The target is a BlaI/MecI/CopY family transcriptional regulator from a Planctomycetota bacterium.

Target sequence: MLPVTDLQLDVLRVLWARGEAAVAEVCQDLSQQRQLAPTTVATLLSRLAKRGLVTHRSEGRRHLYRALLSETALREQVLDTVTEEVFDGDVAALVCQLLDARGVAPGDLDRVRQLIDGMDPEDGDDR

Starting nanobody, numbered sequentially rather than by an antibody scheme: QVQLVETGGGLVQPGGSLKLSCAASGSFSSFLRMGWYRQAPGKQRELVATMIGREAMFSEDSVKGRFTISRDNAKNTVYLQMNSLKPEDTAVYYCNALDFYDEDLQYWGQGTQVTVSS

In silico complex, binder last:
């Protein structure tokens, strides 16, 4: 389960792609998948801002929003939480579970193998 | 049930440094975000710096150049290193954590006073 709703994630994805966006631009980018009123988008952005996940600056009569939560940071925190709460801190168990899943394409397995082969244990420990 | 305990505040001269610490009673995996807010006399509480995962974000460029936020996962502690302190940095500094799941649940420390004065 993600720490943000599907709607909040869709808004964040617009901000990640654009860097900054006004309410109108978020509405425009979401129009193919969602029909949200500008007031609804403004409310979603305000809630994300109260959580410290986005911020804004003024440009004339409008606000330009940007994400403080990056996609990389979200992925890292979700993985940390799942690893600690579901796998008792056992990263190897998590990785094994993912590789045993029937949804792993052959190309994805090869990419994982290449990443592992490129890892230096000393560099990995510095994380 | 989560407790956040701040330490490291105090009186310092302009140009000095302080390092604030915030120890959490629970694992960082319980939080989406940890960070620091401050409240100067007569002003609203404002975000200073936040940390989500391993990424730091700051509210203003002037703070970004002088302050550093970091964390120690083994000690469940987040730090705010404050350098080149100015009188306008005088405030009560609060540690804050946002619950991973509940968007309305935030945890606050009691606050630690930072005073920058000659």
């Amino acid at each position: 389960m993600l720490p943000v709703t599907d709607l909040q994630l869709d808004v964040l994805r617009v901000l990640w792609a654009r860097g900054e966006a006004a309410v109108a631009e978020v509405c425009q980018d979401l129009s193919q998948q969602r029909q949200l009123a500008p007031t609804t988008v403004a409310t979603l952005l305000s809630r994300l801002a109260k959580r410290g996940l986005v911020t804004h600056r003024s440009e004339g009569r409008r606000h330009l929003y940007r994400a403080l939560l990056s996609e990389t940071a979200l992925r890292e925190q979700v993985l940390d939480t799942v690893t600690e709460e579901v796998f008792d801190g056992d990263v190897a168990a998590l990785v094994c579970q993912l590789l045993d899943a029937r949804g792993v394409a052959p190309g994805d397995l090869d990419r994982v193998r290449q990443l592992i082969d490129g890892m230096d244990p000393e560099d990995g420990d510095d994380r | 049930q989560v407790q956040l305990v701040e330490t490291g505040g105090g009186l310092v001269q302009p140009g000095g440094s302080l390092k604030l610490s915030c120890a959490a009673s629970g694992s960082f995996s319980s939080f989406l975000r940890m960070g620091w807010y401050r409240q100067a006399p007569g002003k609203q509480r404002e975000l200073v710096a936040t940390m989500i995962g391993r990424e730091a974000m700051f509210s203003e460029d002037s703070v970004k150049g002088r302050f550093t936020i970091s964390r120690d996962n083994a000690k469940n502690t987040v730090y705010l290193q404050m350098n080149s302190l100015k009188p306008e940095d005088t405030a009560v500094y609060y540690c804050n954590a946002l619950d991973f799941y509940d968007e309305d649940l935030q945890y606050w420390g009691q606050g630690t006073q930072v005073t920058v004065s000659s």

All structures and binding effects described here are inferred by computation, and none has been observed experimentally.

## Design 1: Ser29→Val + Leu32→Ile

In the binder's CDR1, Ser29 makes a backbone hydrogen bond to target Thr81 and rests against Glu84, while Leu32 lies on target Pro3 and Leu53. When it comes to Ser29→Val + Leu32→Ile, predicted binding stays about where it was.

Val29 has no stable partner, and Ile32 keeps target Pro3 while adding a backbone hydrogen bond to Gln77. Elsewhere the binder loses Phe28's bond to target Gln77 and its packing on Ala73. Gains and losses may roughly cancel, and the starting nanobody remains the running best.

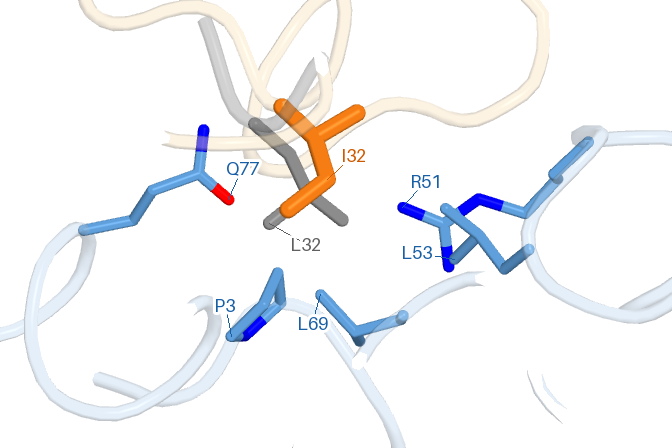
Leu32→Ile near target Pro3, Leu53 and Gln77, with the old side chain gray, the new one orange and target residues blue. Throughout, dashed lines are the polar contacts of just the one model drawn; some don't hold up in repeat predictions, and the text doesn't count them.

## Design 2: Ser30→Arg + Phe100→Met + Tyr101→Asp

Binder Ser30 has no lasting contact, but in CDR3, Phe100 covers target Pro3, Gln77, Val78 and Thr81, and Tyr101 meets target Met1. Against the running best, this triple replacement is predicted to be weaker.

The variant cannot be placed reliably on the target. Removing two aromatic rings while adding two charges may disturb the fit, although no single replacement can be blamed.

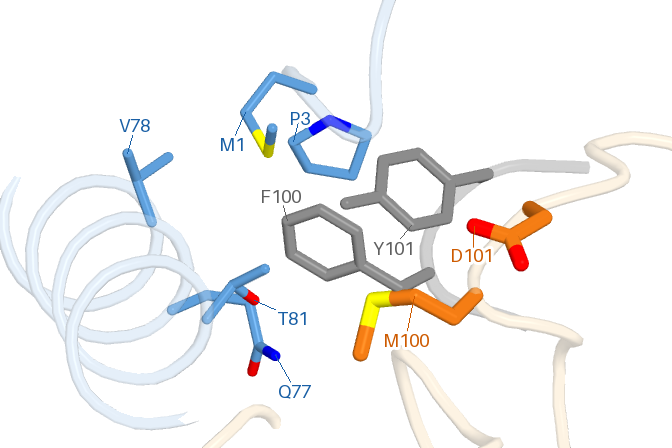
Phe100→Met + Tyr101→Asp with target Met1, Pro3, Gln77, Val78 and Thr81.

## Design 3: Leu98→Val + Glu103→Tyr

Both CDR3 residues lean on target Arg51, and Glu103 also forms salt bridges with target Arg47 and Arg51 and a hydrogen bond to Gln8. Modelling Leu98→Val + Glu103→Tyr suggests much poorer binding.

No dependable bound structure emerges. The pair shortens a hydrophobic side chain and removes a charge beside the same arginine, and this design alone cannot separate those effects.

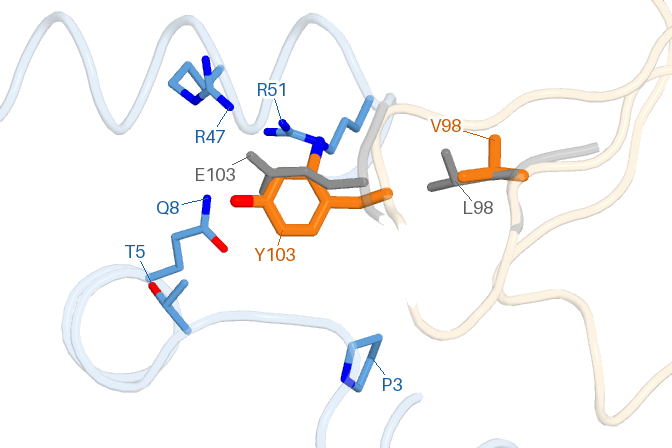
Leu98→Val + Glu103→Tyr beside target Gln8, Arg47 and Arg51.

## Design 4: Leu98→Val + Asp104→Met

Binder Leu98, which contacts target Arg51, is now replaced together with Asp104, the salt-bridge partner of target Arg47. With Leu98→Val + Asp104→Met, computed binding gets worse.

The new contacts are uncertain, though methionine cannot form a salt bridge. Both designs containing Val98 fare poorly, which hints that leucine's longer reach is useful, but neither tests it alone.

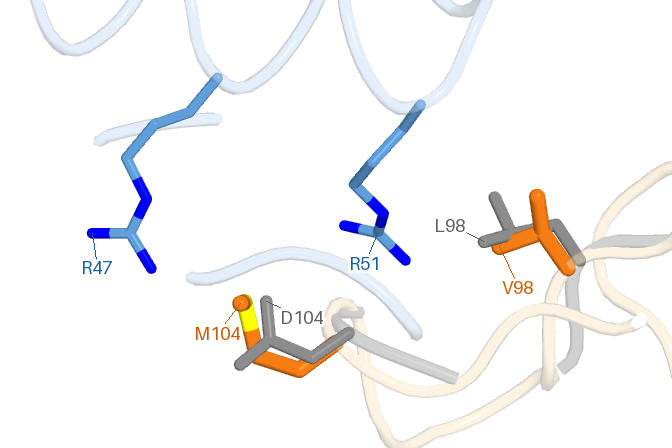
Leu98→Val + Asp104→Met with target Arg47 and Arg51.

## Design 5: Arg54→Ser + Phe58→Ile + Glu103→Tyr

In CDR2, Arg54 pairs with target Asp80 and Phe58 grazes target Arg66; in CDR3, Glu103 engages target Gln8, Arg47 and Arg51. Compared with the running best, the design replacing all three is predicted to bind more strongly.

Ser54 hydrogen-bonds to target Glu76 through both backbone and side chain, while Ile58 still only skims Arg66. Tyr103 lies against target Arg51 and makes a backbone hydrogen bond to it, and binder Asp104 gains a salt bridge to that arginine. These contacts may outweigh the losses, which include binder Arg71's bridge to Asp80 and Tyr101's contact with target Met1. All three replacements are carried forward, with the credit undivided.

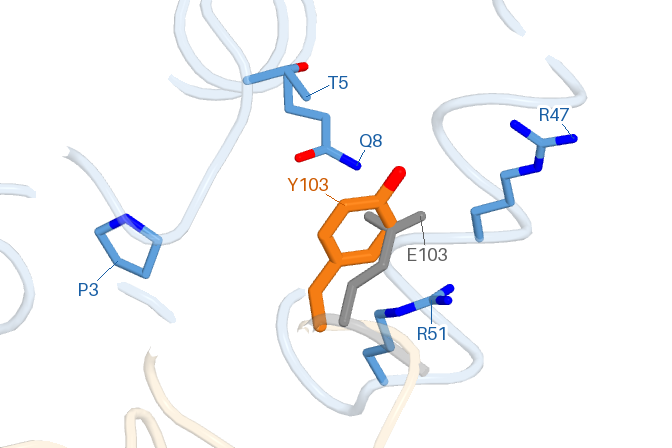
Glu103→Tyr among target Pro3, Gln8, Arg47 and Arg51.

## Design 6: Gly53→Tyr + Glu55→Asp + Asp104→Glu

In the new running best, Gly53 makes a backbone hydrogen bond to target Gln77, Glu55 bonds to target Ser70 and touches Ala73, and Asp104 pairs with target Arg51. Evaluating the three replacements suggests far poorer binding.

The complex has no trustworthy geometry. Both acidic exchanges preserve charge but alter reach, and tyrosine adds bulk where there was no side chain, so any of them could upset closely spaced polar contacts.

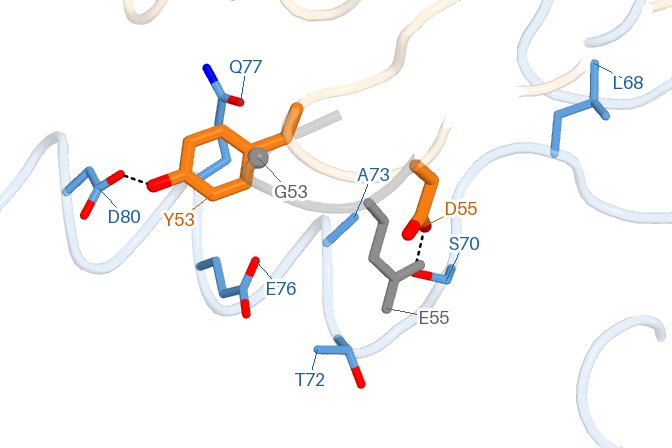
Gly53→Tyr + Glu55→Asp near target Ser70, Ala73, Glu76 and Gln77.

## Design 7: Leu32→Met

Binder Leu32 now sits against target Pro3, Leu53 and Gln77. In the case of Leu32→Met, modelled binding gets worse.

Met32 retains target Pro3 and Gln77 but trades Leu53 for Leu74. Since both side chains are hydrophobic, the cost plausibly comes from shape, or from holding the more flexible methionine in place.

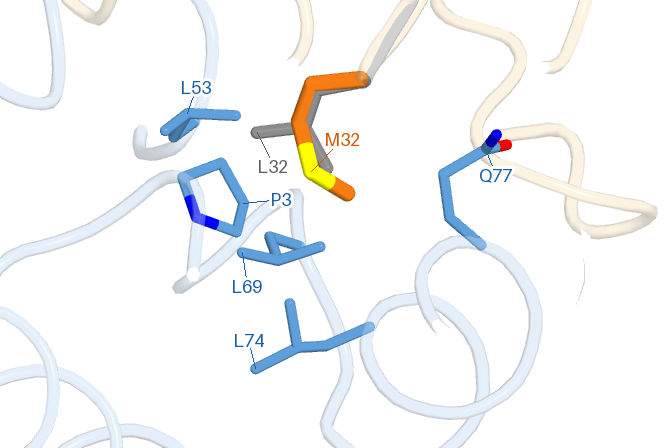
Leu32→Met with target Pro3, Leu53, Leu74 and Gln77.

## Design 8: Thr50→Pro + Phe100→Leu

Thr50, in CDR2, only brushes target Gly52 and Leu68, whereas binder Phe100 spreads over target Pro3, Gln77, Val78 and Thr81. Relative to the running best, Thr50→Pro + Phe100→Leu is computed to be far weaker.

No convincing binding arrangement is found. Proline removes a backbone hydrogen-bond donor and may distort the start of CDR2, although a contribution from Leu100 cannot be excluded.

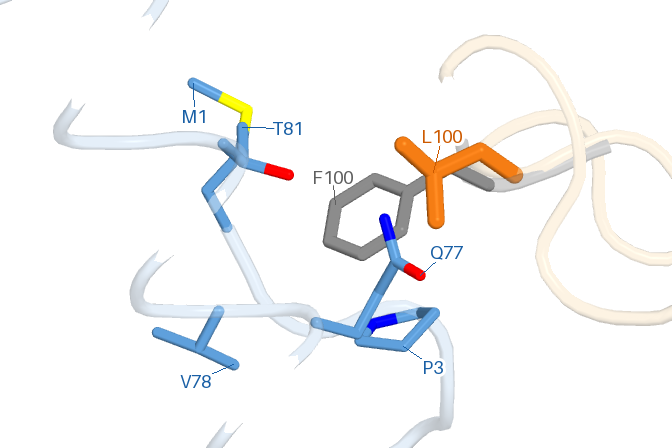
Phe100→Leu beside target Pro3, Gln77, Val78 and Thr81.

## Design 9: Ser29→Arg + Ser54→Pro

Binder Ser29 contacts target Thr81 and Glu84, and Ser54 hydrogen-bonds to target Glu76. The calculation for Ser29→Arg + Ser54→Pro points to much poorer binding.

The binder's position is unresolved. Proline has neither serine's hydroxyl nor its backbone NH, so it probably compromises the bonds to Glu76; the long arginine may also be hard to accommodate.

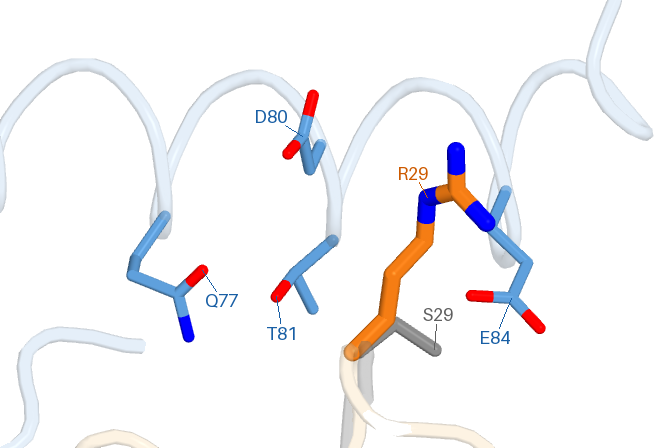
Ser29→Arg near target Gln77, Asp80, Thr81 and Glu84.

## Design 10: Gly53→Asp + Glu55→Asn + Ile58→Asp

Within CDR2, Gly53 bonds to target Gln77, Glu55 meets target Ser70 and Ala73, and Ile58 lies just within reach of target Arg66. When all three are replaced, predicted binding gets far worse.

No contacts can be assigned with confidence. Asp53 would bring bulk and negative charge near target Glu76, which could be unfavorable. As in design 6, however, binder positions 53 and 55 change together, so their roles remain entangled.

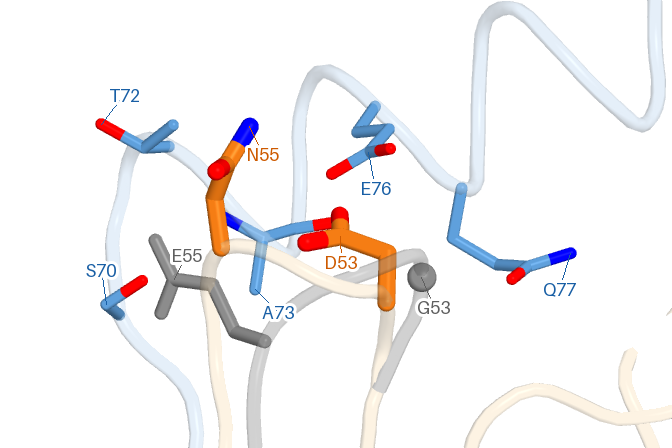
Gly53→Asp + Glu55→Asn, laid onto the earlier design's pose, with target Ser70, Ala73, Glu76 and Gln77.

## Design 11: Leu32→Asp

This replacement puts a carboxylate where binder Leu32 meets target Pro3, Leu53 and Gln77. Set against the running best, Leu32→Asp is expected to be far weaker.

Although the variant yields no reliable complex, the effect belongs to one position. A short, charged side chain probably pays heavily for shedding water against this largely nonpolar patch.

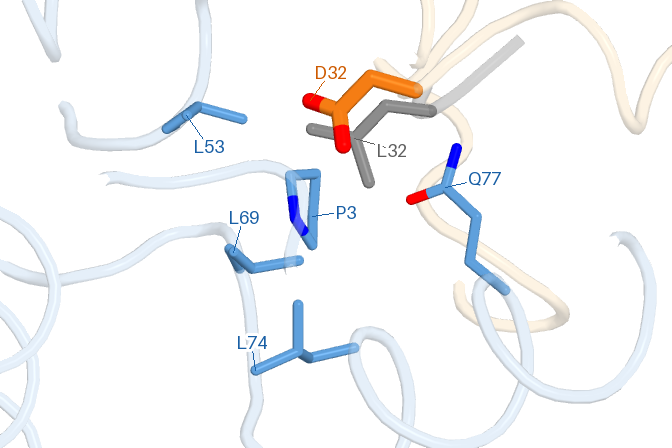
Leu32→Asp among target Pro3, Leu53, Leu69 and Leu74.

## Design 12: Ser29→Phe + Met57→Arg

Binder Ser29 adjoins target Thr81 and Glu84, while Met57 in CDR2 rests on target Leu68. Modelling Ser29→Phe + Met57→Arg indicates much poorer binding.

How this variant would dock is unclear. A large ring may crowd the site that serine occupies, or a positive charge may sit badly beside Leu68.

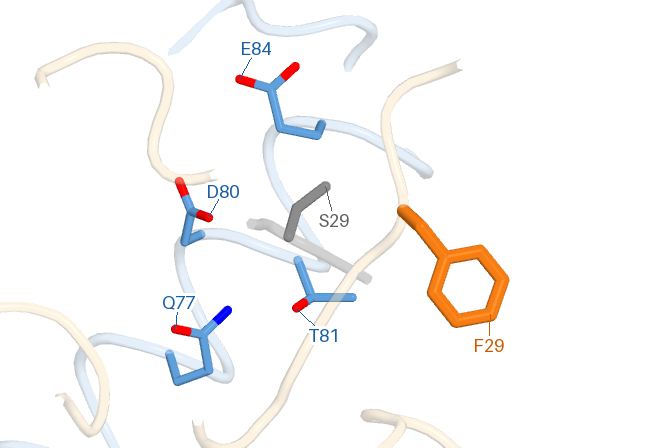
Ser29→Phe, superimposed on the earlier design's pose, with target Gln77, Asp80, Thr81 and Glu84.

## Design 13: Phe28→Ile

Phe28, in CDR1, engages target Gln77 through a backbone hydrogen bond. As for Phe28→Ile, computed binding gets worse.

Ile28 scarcely reaches Gln77, although binder Ser29 picks up a backbone bond to it and binder Arg71 regains its salt bridge with target Asp80. These contacts do not readily explain the decline; the ring may help to shape the loop.

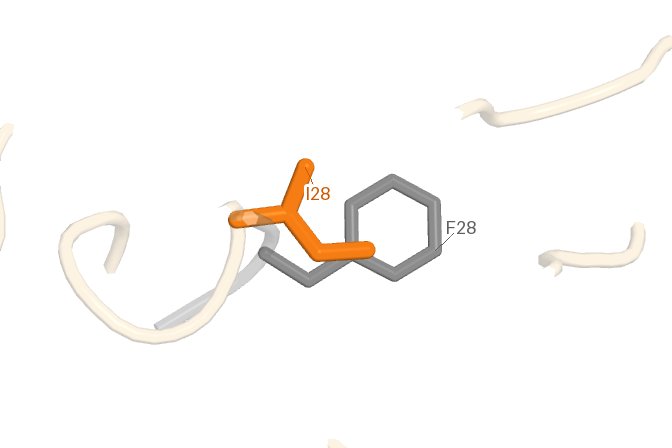
Phe28→Ile, with no target residue near enough to be drawn.

## Design 14: Met57→Gln

Binder Met57, which lies on target Leu68, gives way to a polar residue of similar length. Versus the running best, Met57→Gln is predicted to be stronger.

Gln57 preserves the contact with Leu68, and its neighbor Ile58 gains a backbone hydrogen bond to target Arg66. Glutamine may suit a partly exposed site and let this stretch of CDR2 settle against the target's strand. The replacement is carried forward.

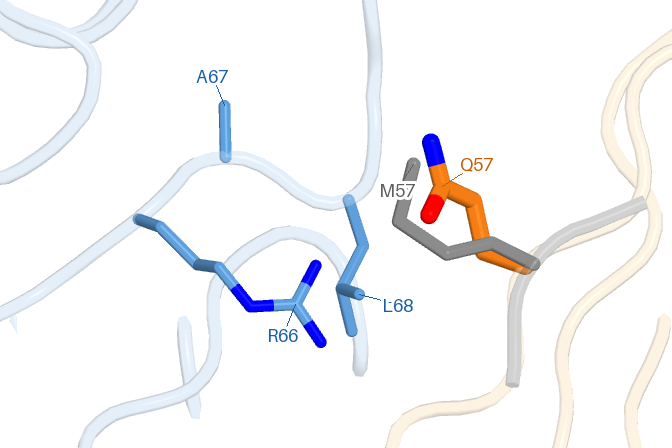
Met57→Gln alongside target Arg66, Ala67 and Leu68.

## Design 15: Leu32→Phe + Phe100→Ser

Binder Leu32 and Phe100 share target Pro3 and Gln77; the former also touches Leu53, and the latter Val78 and Thr81. Evaluating Leu32→Phe + Phe100→Ser suggests better binding in the model.

Phe32 packs against target Pro3, Leu69 and Gln77, and Ser100 makes a backbone hydrogen bond to Gln77. Binder Ile52 now reaches target Leu68, Gln57 bonds to that residue's backbone, and Ser59 bonds to target Thr55, while binder Phe28 and Ser29 lose their contacts. Enlarging one side chain while shrinking the other may shift the binder's grip toward CDR2. Both replacements are kept, and neither can be credited alone.

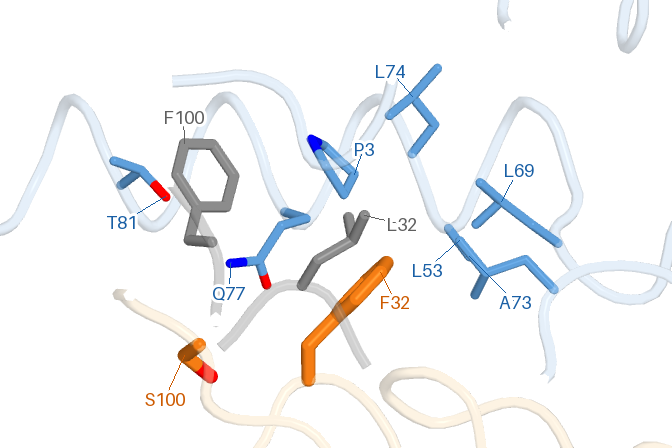
Leu32→Phe + Phe100→Ser with target Pro3, Leu53, Leu69, Gln77 and Thr81.

## Design 16: Ile58→Phe + Ser100→Phe

Binder Ile58 and Ser100 make backbone hydrogen bonds to target Arg66 and Gln77, respectively. When both return to their original phenylalanine, predicted binding gets far worse.

Phe58 keeps the bond to Arg66, Phe100 covers target Pro3, Val78 and Thr81, and binder Ser29 engages target Thr81, Glu84 and Glu85. However, the contacts just gained by binder Ile52, Gln57 and Ser59 disappear. Rings at positions 32 and 100 may compete around Pro3 and draw CDR2 away, though Phe58 could also contribute. The running best is retained.

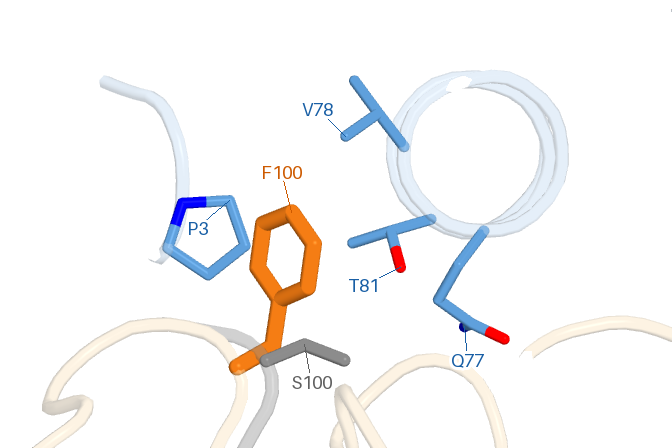
Ser100→Phe, with the old binder laid onto the new pose, near target Pro3, Gln77, Val78 and Thr81.

## What the target asks of a binder

Design 15 is the best overall, combining Leu32→Phe + Arg54→Ser + Met57→Gln + Phe58→Ile + Phe100→Ser + Glu103→Tyr. It is predicted to bind far better than the starting nanobody, with moderate confidence in the modelled interface.

Final sequence: QVQLVETGGGLVQPGGSLKLSCAASGSFSSFFRMGWYRQAPGKQRELVATMIGSEAQISEDSVKGRFTISRDNAKNTVYLQMNSLKPEDTAVYYCNALDSYDYDLQYWGQGTQVTVSS

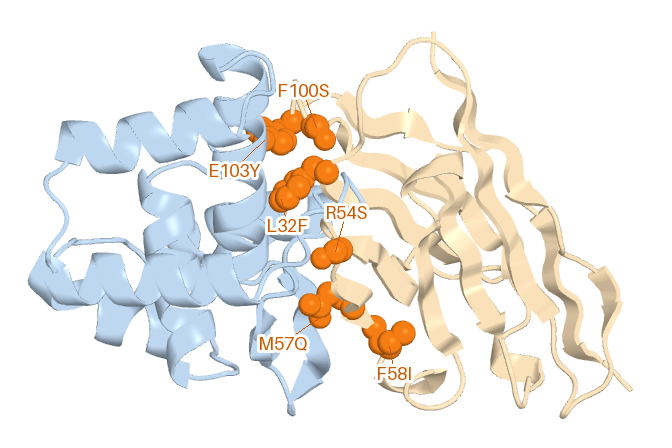
The final complex, with the target pale blue, the binder pale orange and side chains that differ from the start as orange spheres.

The predictions favor a hydrophobic residue at binder position 32, facing target Pro3 and the nearby leucines. Leucine does better there than methionine and much better than aspartate, and the best design pairs phenylalanine with a small serine at position 100.

In and beside CDR2, they favor hydrogen bonding around a modest hydrophobic contact. Binder Ile52 covers target Leu68 and Leu69, while binder Glu55, Gln57 and Ser59 bond to target Ser70, Leu68 and Thr55, respectively. Target Arg66 takes backbone bonds from binder positions 58 and 59 and a salt bridge from framework Asp61. Around target Arg51, the favored arrangement uses binder Arg33 as a hydrogen-bond donor, Asp104 as the countercharge and an aromatic Tyr103 that also covers the target's N-terminus.

The predictions argue against aspartate at binder position 32 and isoleucine at 28. More tentatively, because these were tried only in combinations, they disfavor proline at 50 or 54, large residues at 29, replacing Gly53 and Glu55, shortening Leu98, altering Asp104, and placing phenylalanine at both 32 and 100.